# Fitting a helical minibinder to a DUF2922 protein

The site posed a problem of mixed chemistry. Aliphatic and aromatic side chains lay among polar backbone groups and charged loops, and a binder had to cover this uneven surface while paying for the water it stripped from polar atoms. The target was a DUF2922 domain-containing protein from Lactobacillaceae, and the binder was a helical protein of 94 residues.

Target sequence: MKQLQLKFHTSEGKSKTLSVNYVDQELTGDQVKSTMEKIAATKIFIKGGVHLYDVPVSAKYVERTETPLFGDDAGTETPAPTPEVPAGR

Starting binder: SEERLERNLELFAEFAMHLEMLAIKYPNDKEFKRLKAEFIAAFTRLGEQIQKAKPGDEKKIEKGVEELKSLIRAFAKNLPGLKVVFLYVRLISQ

This is the structural model for those sequences.
């Protein structure tokens, strides 16, 4: 599953990340930065006097690949004293 | 609650990012362009309302949130081939 992680600084200078799931198309860095600037410009994300997504800092695509070795999603079930029990299916 | 509002606003910002990705796939789709422009305008208006909010404006803010949810559903209705839109319809319905 590929995710686009958008890092901002809050108005207090702390980091906060907005994560966009289900991405299947890649934007350029300039396109992402421009959209982050539009998000920040709304000033919509305020909590306790702090703007949460205030200043764009960085962005990255993150892809996590999981390879099941045993268990419900591995497609094989094997009972044994080995690590493949009982979930090798 | 304030946490529910924050979650909805995050979903709207995520959706705005998806609209930029979809614009690459559908550069000449007039209905997509129209709906994208409406969503962005509504998101901007909601931001202005939240910045200027006074005690008693909670229903106006809620109405603006429901407007954005309605626009996400309009994407699903008018452009039914966009799988990511259906995912966001489910997320905003929670």
């Amino acid at each position: 599953m590929k995710q686009l992680q958008l890092k901002f600084h809050t108005s207090e200078g702390k980091s906060k990340t907005l994560s966009v799931n289900y991405v299947d198309q890649e934007l350029t860095g300039d396109q992402v930065k421009s959209t982050m600037e539009k998000i920040a410009a709304t000033k919509i994300f305020i909590k306790g006097g702090v703007h949460l997504y205030d200043v764009p800092v960085s962005a990255k695509y993150v892809e996590r690949t999981e390879t099941p070795l045993f268990g419900d999603d591995a497609g094989t079930e094997t009972p044994a004293p080995t690590p493949e029990v009982p979930a090798g299916r | 609650s304030e946490e529910r509002l924050e979650r909805n606003l995050e979903l709207f910002a995520e959706f705005a990012m998806h609209l930029e990705m979809l614009a690459i796939k559908y550069p000449n789709d007039k209905e997509f362009k129209r709906l994208k422009a409406e969503f962005i305008a509504a998101f901007t208006r909601l931001g202005e309302q939240i910045q200027k909010a006074k005690p008693g404006d909670e229903k106006k803010i809620e109405k603006g949130v429901e407007e954005l949810k309605s626009l996400i559903r309009a994407f699903a209705k008018n452009l039914p081939g966009l799988k990511v839109v259906f995912l966001y319809v489910r997320l905003i319905s929670q």

All structures were predicted, and every judgment of binding was computed from them rather than measured.

In the starting model, the binder's helix 1 ran across the site, helix 2 met the target around Thr42 and Ile44, and helix 4 reached the target's Tyr22. Each candidate was made from the template, meaning the best design up to that point, and compared with it. Mutations always refer to the binder.

## Helix 1 and the helix 4 contact

The first candidate carried E6M/L87I. The binder's Glu6, early in helix 1, had formed a salt bridge with target Lys47 and rested against Leu52, while Leu87 on helix 4 had touched target Tyr22. With E6M/L87I, the binder was expected to bind more tightly. Met6 gave up the salt bridge and lay against the target's Phe45, Ile46 and Leu52, and Ile87 stayed on Tyr22. A flexible nonpolar chain may have suited that greasy loop better than a carboxylate, although the mutations were not tested apart. Both were carried forward.

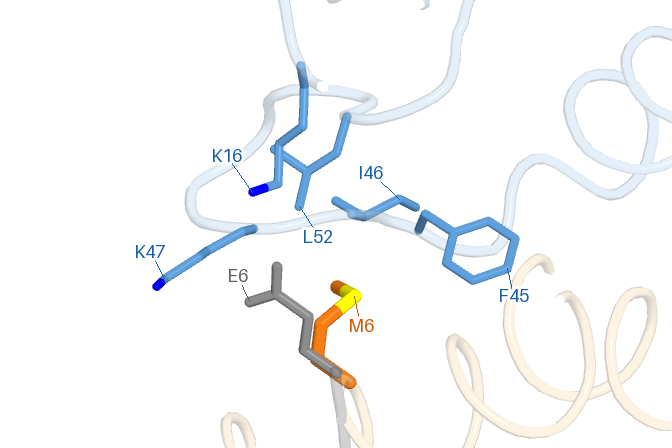
E6M is shown with the old side chain in gray, the new one in orange, and target Lys16, Phe45, Ile46, Lys47 and Leu52 in blue. Dashes in these pictures mark polar contacts in a single prediction; the text counts only contacts that most of the models share.

E14Q/Q49I changed Glu14, which had lain against target Leu18 and Val20 from the middle of helix 1, and Gln49 on helix 2, which had no lasting contact with the target. Given these mutations, the model expected improved binding. Gln14 kept its neighbors and added a hydrogen bond to the backbone of target Ser19, while Ile49 stayed out of the interface. An amide can donate a hydrogen bond where a carboxylate cannot, and it costs less to bury, so Gln14 offered a plausible explanation without excluding a role for Ile49. This candidate became the template.

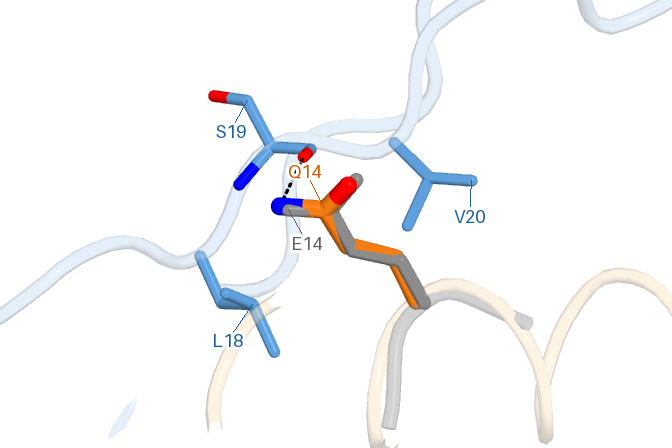
E14Q is shown with target Leu18, Ser19 and Val20.

I87V/Y88L altered helix 4, where Ile87 had sat against target Tyr22 and the binder's Tyr88 had only grazed target Val20, Asn21 and Tyr22. This variant was predicted to engage the target far less strongly than the template did. Val87 still reached Tyr22, but Leu88 found no regular partner, and the binder's His18 lost touch with Tyr22. The aromatic ring at position 88 may have braced this edge more than its light contacts suggested, though its share of the loss was not isolated.

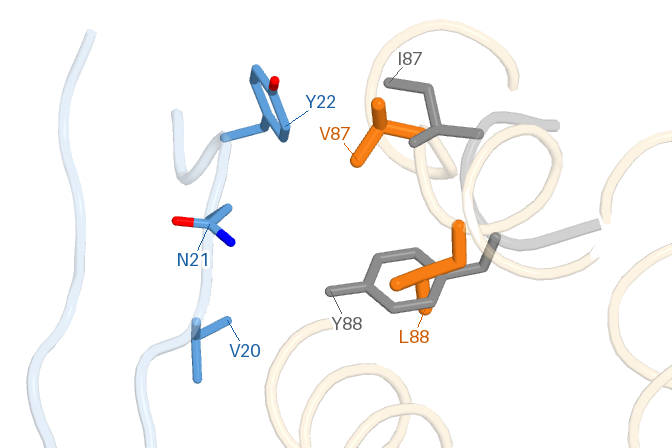
I87V/Y88L is shown with target Val20, Asn21 and Tyr22.

## The central face of helix 1

A13L enlarged Ala13, whose methyl group had nestled against target Ile39 and Phe45. The mutation lowered predicted affinity. Leu13 retained those partners and reached target Leu18, but the binder's Leu9, Glu10 and Gln14 lost contact with target Ile44, Phe45 and Leu18, respectively. The larger side chain probably made room for itself at its neighbors' expense.

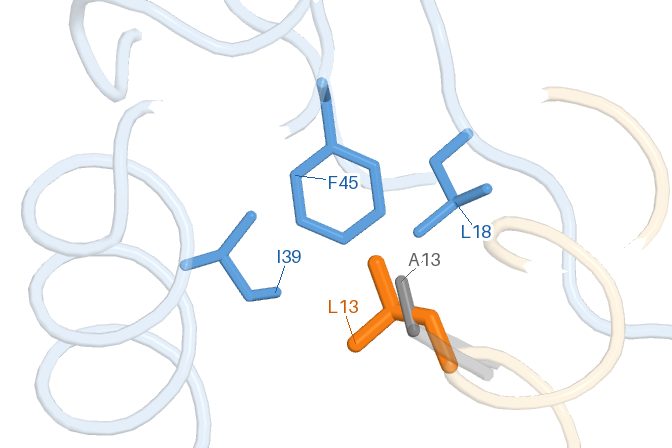
A13L is shown with target Leu18, Ile39 and Phe45.

M21F replaced Met21, which had fitted among target Val23, Gln25 and Leu27. The computed outcome was a greatly destabilized complex. Phe21 touched the same residues and also target Leu4, yet the binder's Met17 came away from target Leu27, and its Gln14 from target Leu18. A rigid ring seemingly could not follow the space as a flexible methionine did.

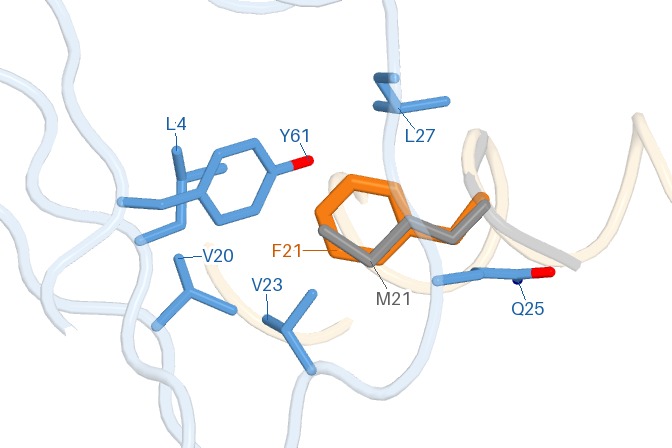
M21F is shown with target Leu4, Val20, Val23, Gln25, Leu27 and Tyr61.

A13I/Q14Y changed both the alanine facing target Ile39 and Phe45 and the glutamine bonded to the backbone of target Ser19. The predicted consequence was much weaker binding. Ile13 added a contact with target Leu18, and Tyr14 lay over Leu18, Ser19 and Val20 without the hydrogen bond. The binder's Met17 lost target Leu4 and Leu27. Crowding and the missing bond could each have contributed.

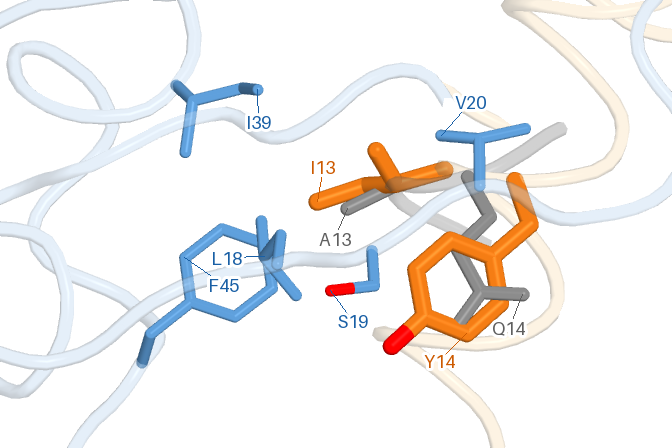
A13I/Q14Y is shown with target Leu18, Ser19, Val20, Ile39 and Phe45.

## Helix 2 and the target's Ile44 loop

G47Y/Q51I fell on helix 2. Gly47 had just brushed target Thr42 and Ile44, while the binder's Gln51 had hydrogen-bonded to the Thr42 backbone and leaned on target Lys43. With this pair, the binder was expected to bind far less tightly. Tyr47 met target Ile46, Ile51 made no consistent contact, and the binder shifted, pulling its Met6 and Leu9 from partners in the loop. A bulky ring in a close approach, the loss of a polar anchor, or both may have forced the move.

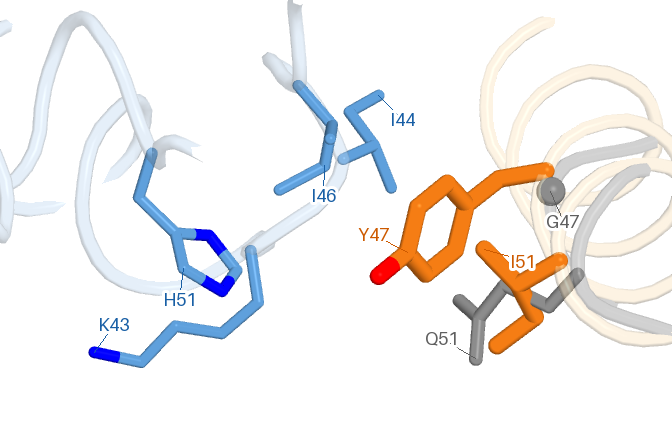
G47Y/Q51I is shown with target Lys43, Ile44, Ile46 and His51, with the old binder laid onto the new pose.

A13V/G47N replaced Ala13, against target Ile39 and Phe45, and Gly47, at the fringe of target Thr42 and Ile44. Given this pair, the model expected diminished binding. Val13 touched target Leu18, Phe45 and Tyr53 but not Ile39, and Asn47 hydrogen-bonded to the backbone of target Ile44 and Ile46. Meanwhile the binder's Met6, Leu9 and Glu10 each lost packing. The new bonds apparently did not repay that disturbance, in keeping with the other enlargements of position 13.

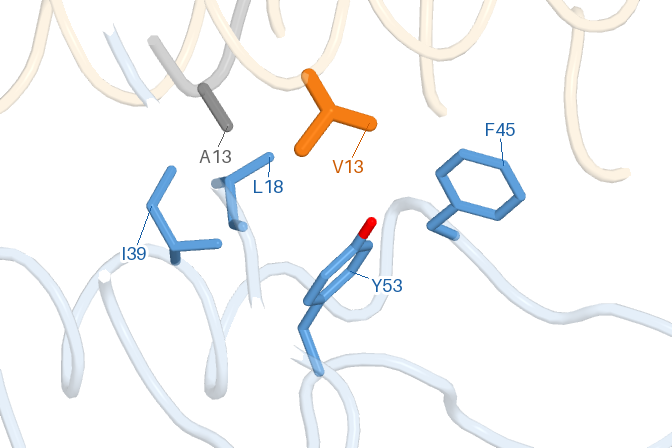
A13V is shown with target Leu18, Ile39, Phe45 and Tyr53.

L9A/F43S trimmed Leu9 on helix 1, which had covered target Ile44 and Phe45, and Phe43 on helix 2, which had covered target Thr42 and Ile44. In the prediction, this variant engaged the target much less strongly than the template did. Ala9 scarcely reached Phe45, Ser43 kept only Ile44, and the binder settled in a different position. Together the large side chains had probably formed a nonpolar cradle for the loop.

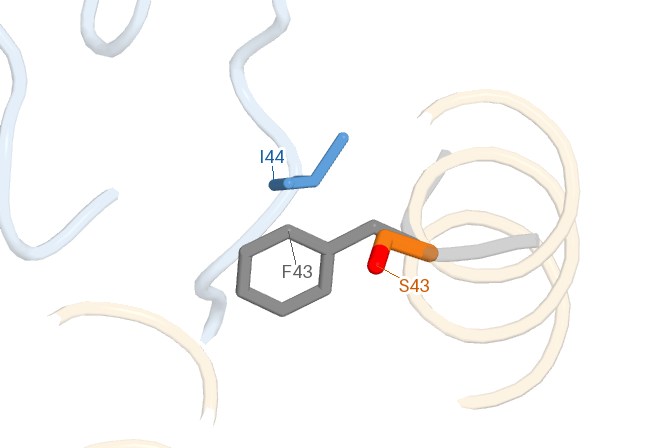
F43S is shown with target Ile44, with the old binder laid onto the new pose.

F43V/L46Y changed the same phenylalanine, over target Thr42 and Ile44, along with the binder's Leu46, which had lightly touched Ile44. These mutations lowered the modelled affinity. Val43 contacted target Ile44 and Phe45, whereas Tyr46 had no persistent partner. The binder moved again, and its Leu9 lost Ile44. The loop appeared to need a particular shape as well as nonpolar surface, though neither mutation could be blamed alone.

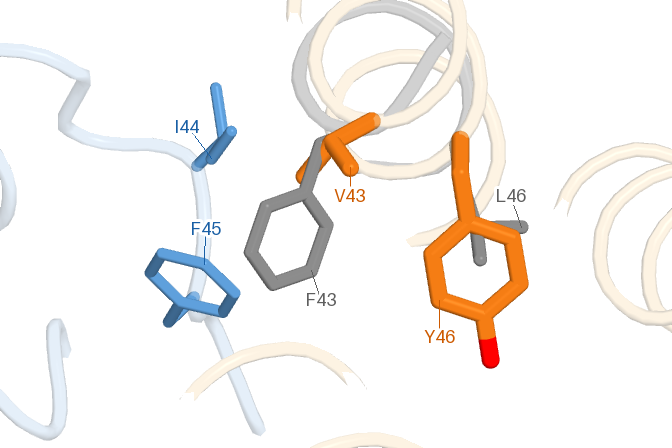
F43V/L46Y is shown with target Ile44 and Phe45, with the old binder laid onto the new pose.

## Beside the target's helix

I24N placed an amide late in helix 1, where Ile24 had rested on target Gln25. The predicted outcome was a less stable complex. Asn24 hydrogen-bonded to target Gln31, and the backbone of the binder's Met21 gained a bond to Gln25. Hydrogen bonds at a rim compete with water, so they may have been worth less than the isoleucine's packing.

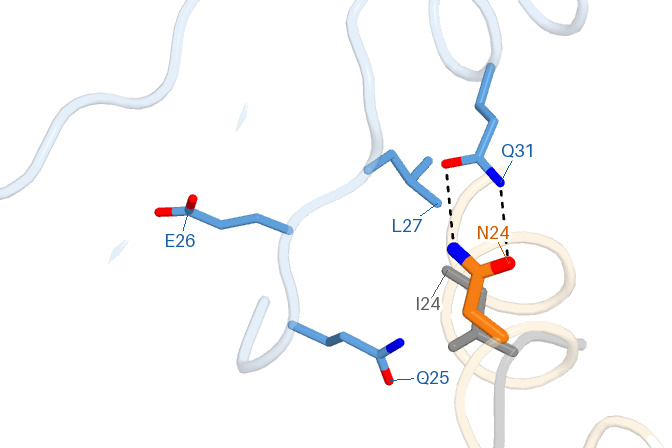
I24N is shown with target Gln25, Glu26, Leu27 and Gln31.

A16W enlarged Ala16, a helix 1 residue that had made no sustained contact with the target. The computed consequence was strengthened binding. Trp16 lay against Lys38, Ile39 and Thr42 on the target's helix, while the binder's Glu10 lost its contact with target Phe45. Unlike position 13, this position seemed to face open space, which an indole could span to cover additional surface. A16W joined the template.

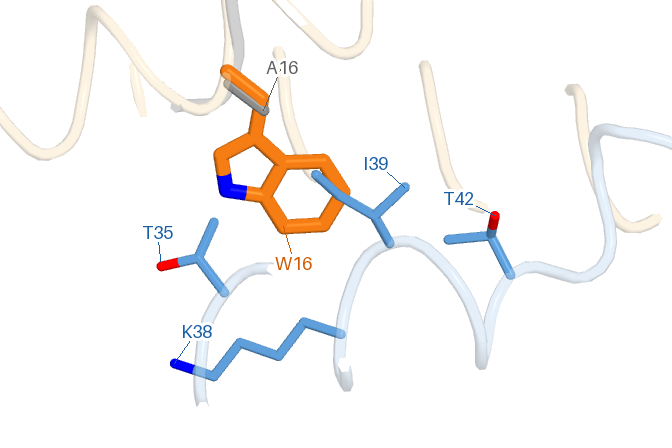
A16W is shown with target Thr35, Lys38, Ile39 and Thr42.

## The outer turns of helix 1

M6L/L9P changed Met6, which had touched target Phe45 and Leu52, and the binder's Leu9, which had touched target Ile44 and Phe45. With these mutations, the binder was expected to bind far less tightly. Leu6 made no stable contact, Pro9 kept only Phe45, and the binder shifted on the target. Proline lacks the backbone NH that a helix uses for hydrogen bonding, so distortion was a likely cause, perhaps compounded by leucine's shorter reach.

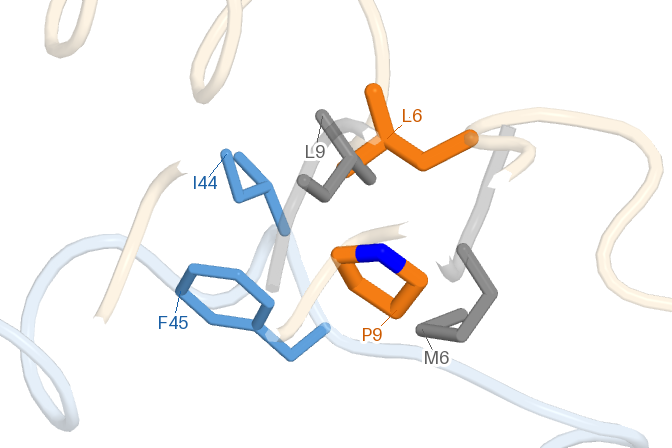
M6L/L9P is shown with target Ile44 and Phe45, with the old binder laid onto the new pose.

L9Y/K25G replaced Leu9, over target Ile44 and Phe45, and the binder's Lys25, which had formed a salt bridge with target Asp24 and lain along Gln25. Given this pair, the model expected sharply diminished binding. Tyr9 hydrogen-bonded to the Ile44 backbone and touched target Ile46, while Gly25 hardly met Asp24. The binder was displaced, and its Met6 left target Phe45 and Leu52. Tyrosine may have fitted poorly in the leucine's place, and glycine may have loosened the helix.

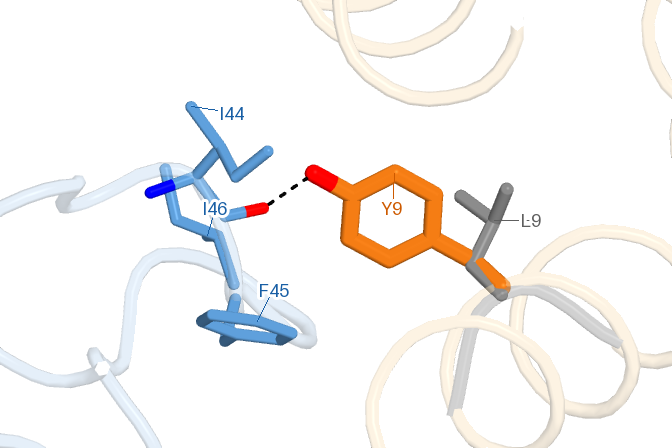
L9Y is shown with target Ile44, Phe45 and Ile46, with the old binder laid onto the new pose.

K25S/I87M exchanged the lysine paired with target Asp24 and the helix 4 isoleucine beside target Tyr22. This variant was predicted to engage the target about as strongly as the template did. Ser25 hydrogen-bonded to target Gln25, Met87 stayed on Tyr22, and the binder's Trp16 also reached target Thr35. The salt bridge was apparently either minor or compensated. The template was kept.

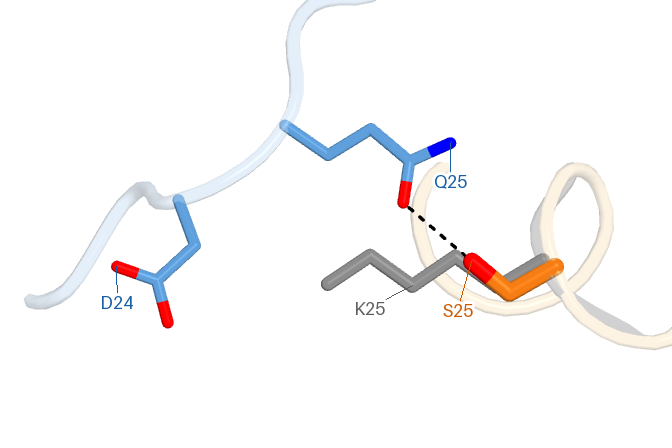
K25S is shown with target Asp24 and Gln25.

K25M/V84P again replaced the lysine facing target Asp24 and Gln25, together with Val84 on helix 4, which had skimmed target Tyr22. The computed stability of the complex was essentially unchanged. Met25 lay along Gln25 without a salt bridge, and Pro84 had no regular target contact. This again suggested that the charge pair mattered little, perhaps because water screened it. The contacts did not explain why proline was tolerated here. Neither mutation was carried forward.

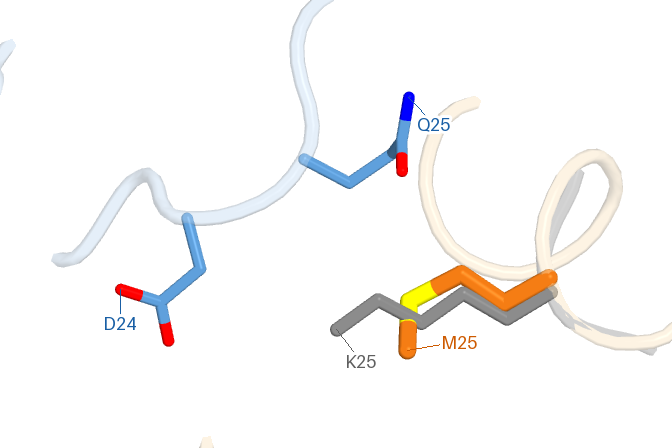
K25M is shown with target Asp24 and Gln25.

## The whole interface

The best design of the series carried E6M/E14Q/A16W/Q49I/L87I and was predicted to bind far better than the starting binder.

Final binder: SEERLMRNLELFAQFWMHLEMLAIKYPNDKEFKRLKAEFIAAFTRLGEIIQKAKPGDEKKIEKGVEELKSLIRAFAKNLPGLKVVFIYVRLISQ

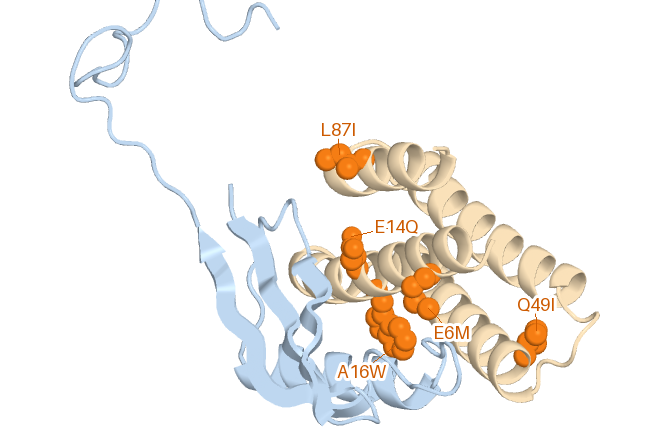
The final complex is shown with the target in pale blue, the binder in pale orange, and side chains that differ from the start as orange spheres.

The predictions favored a closely fitted, largely nonpolar face on helix 1. In the best design, the binder's Met6 and Leu9 covered the loop around target Phe45, and a small Ala13 allowed a close approach. Its flexible Met17 and Met21 filled the region around target Leu27, with the binder's nonpolar Ile24 at the rim. Position 16 benefited from a large aromatic lying against the target's helix. From helix 2, Phe43, Leu46 and Ile50 enclosed target Ile44, while helix 4 offered target Tyr22 a nonpolar residue at position 87, with the binder's Tyr88 retained beside it.

The favored polar contacts mostly addressed the target's backbone: the binder's Gln14, His18 and Gln51 bonded to target Ser19, Asn21 and Thr42, respectively. The binder's Glu10 also bonded to target Tyr53, whereas the salt bridges from positions 6 and 25 appeared dispensable.

The predictions argued against enlarging Ala13, placing phenylalanine at position 21, or trading Ile24 for asparagine. On the less direct evidence of paired mutations, they also disfavored replacing Leu9, Phe43 or Gly47. New contacts and hydrogen bonds did not tend to raise predicted affinity when they came at the cost of the packing around them.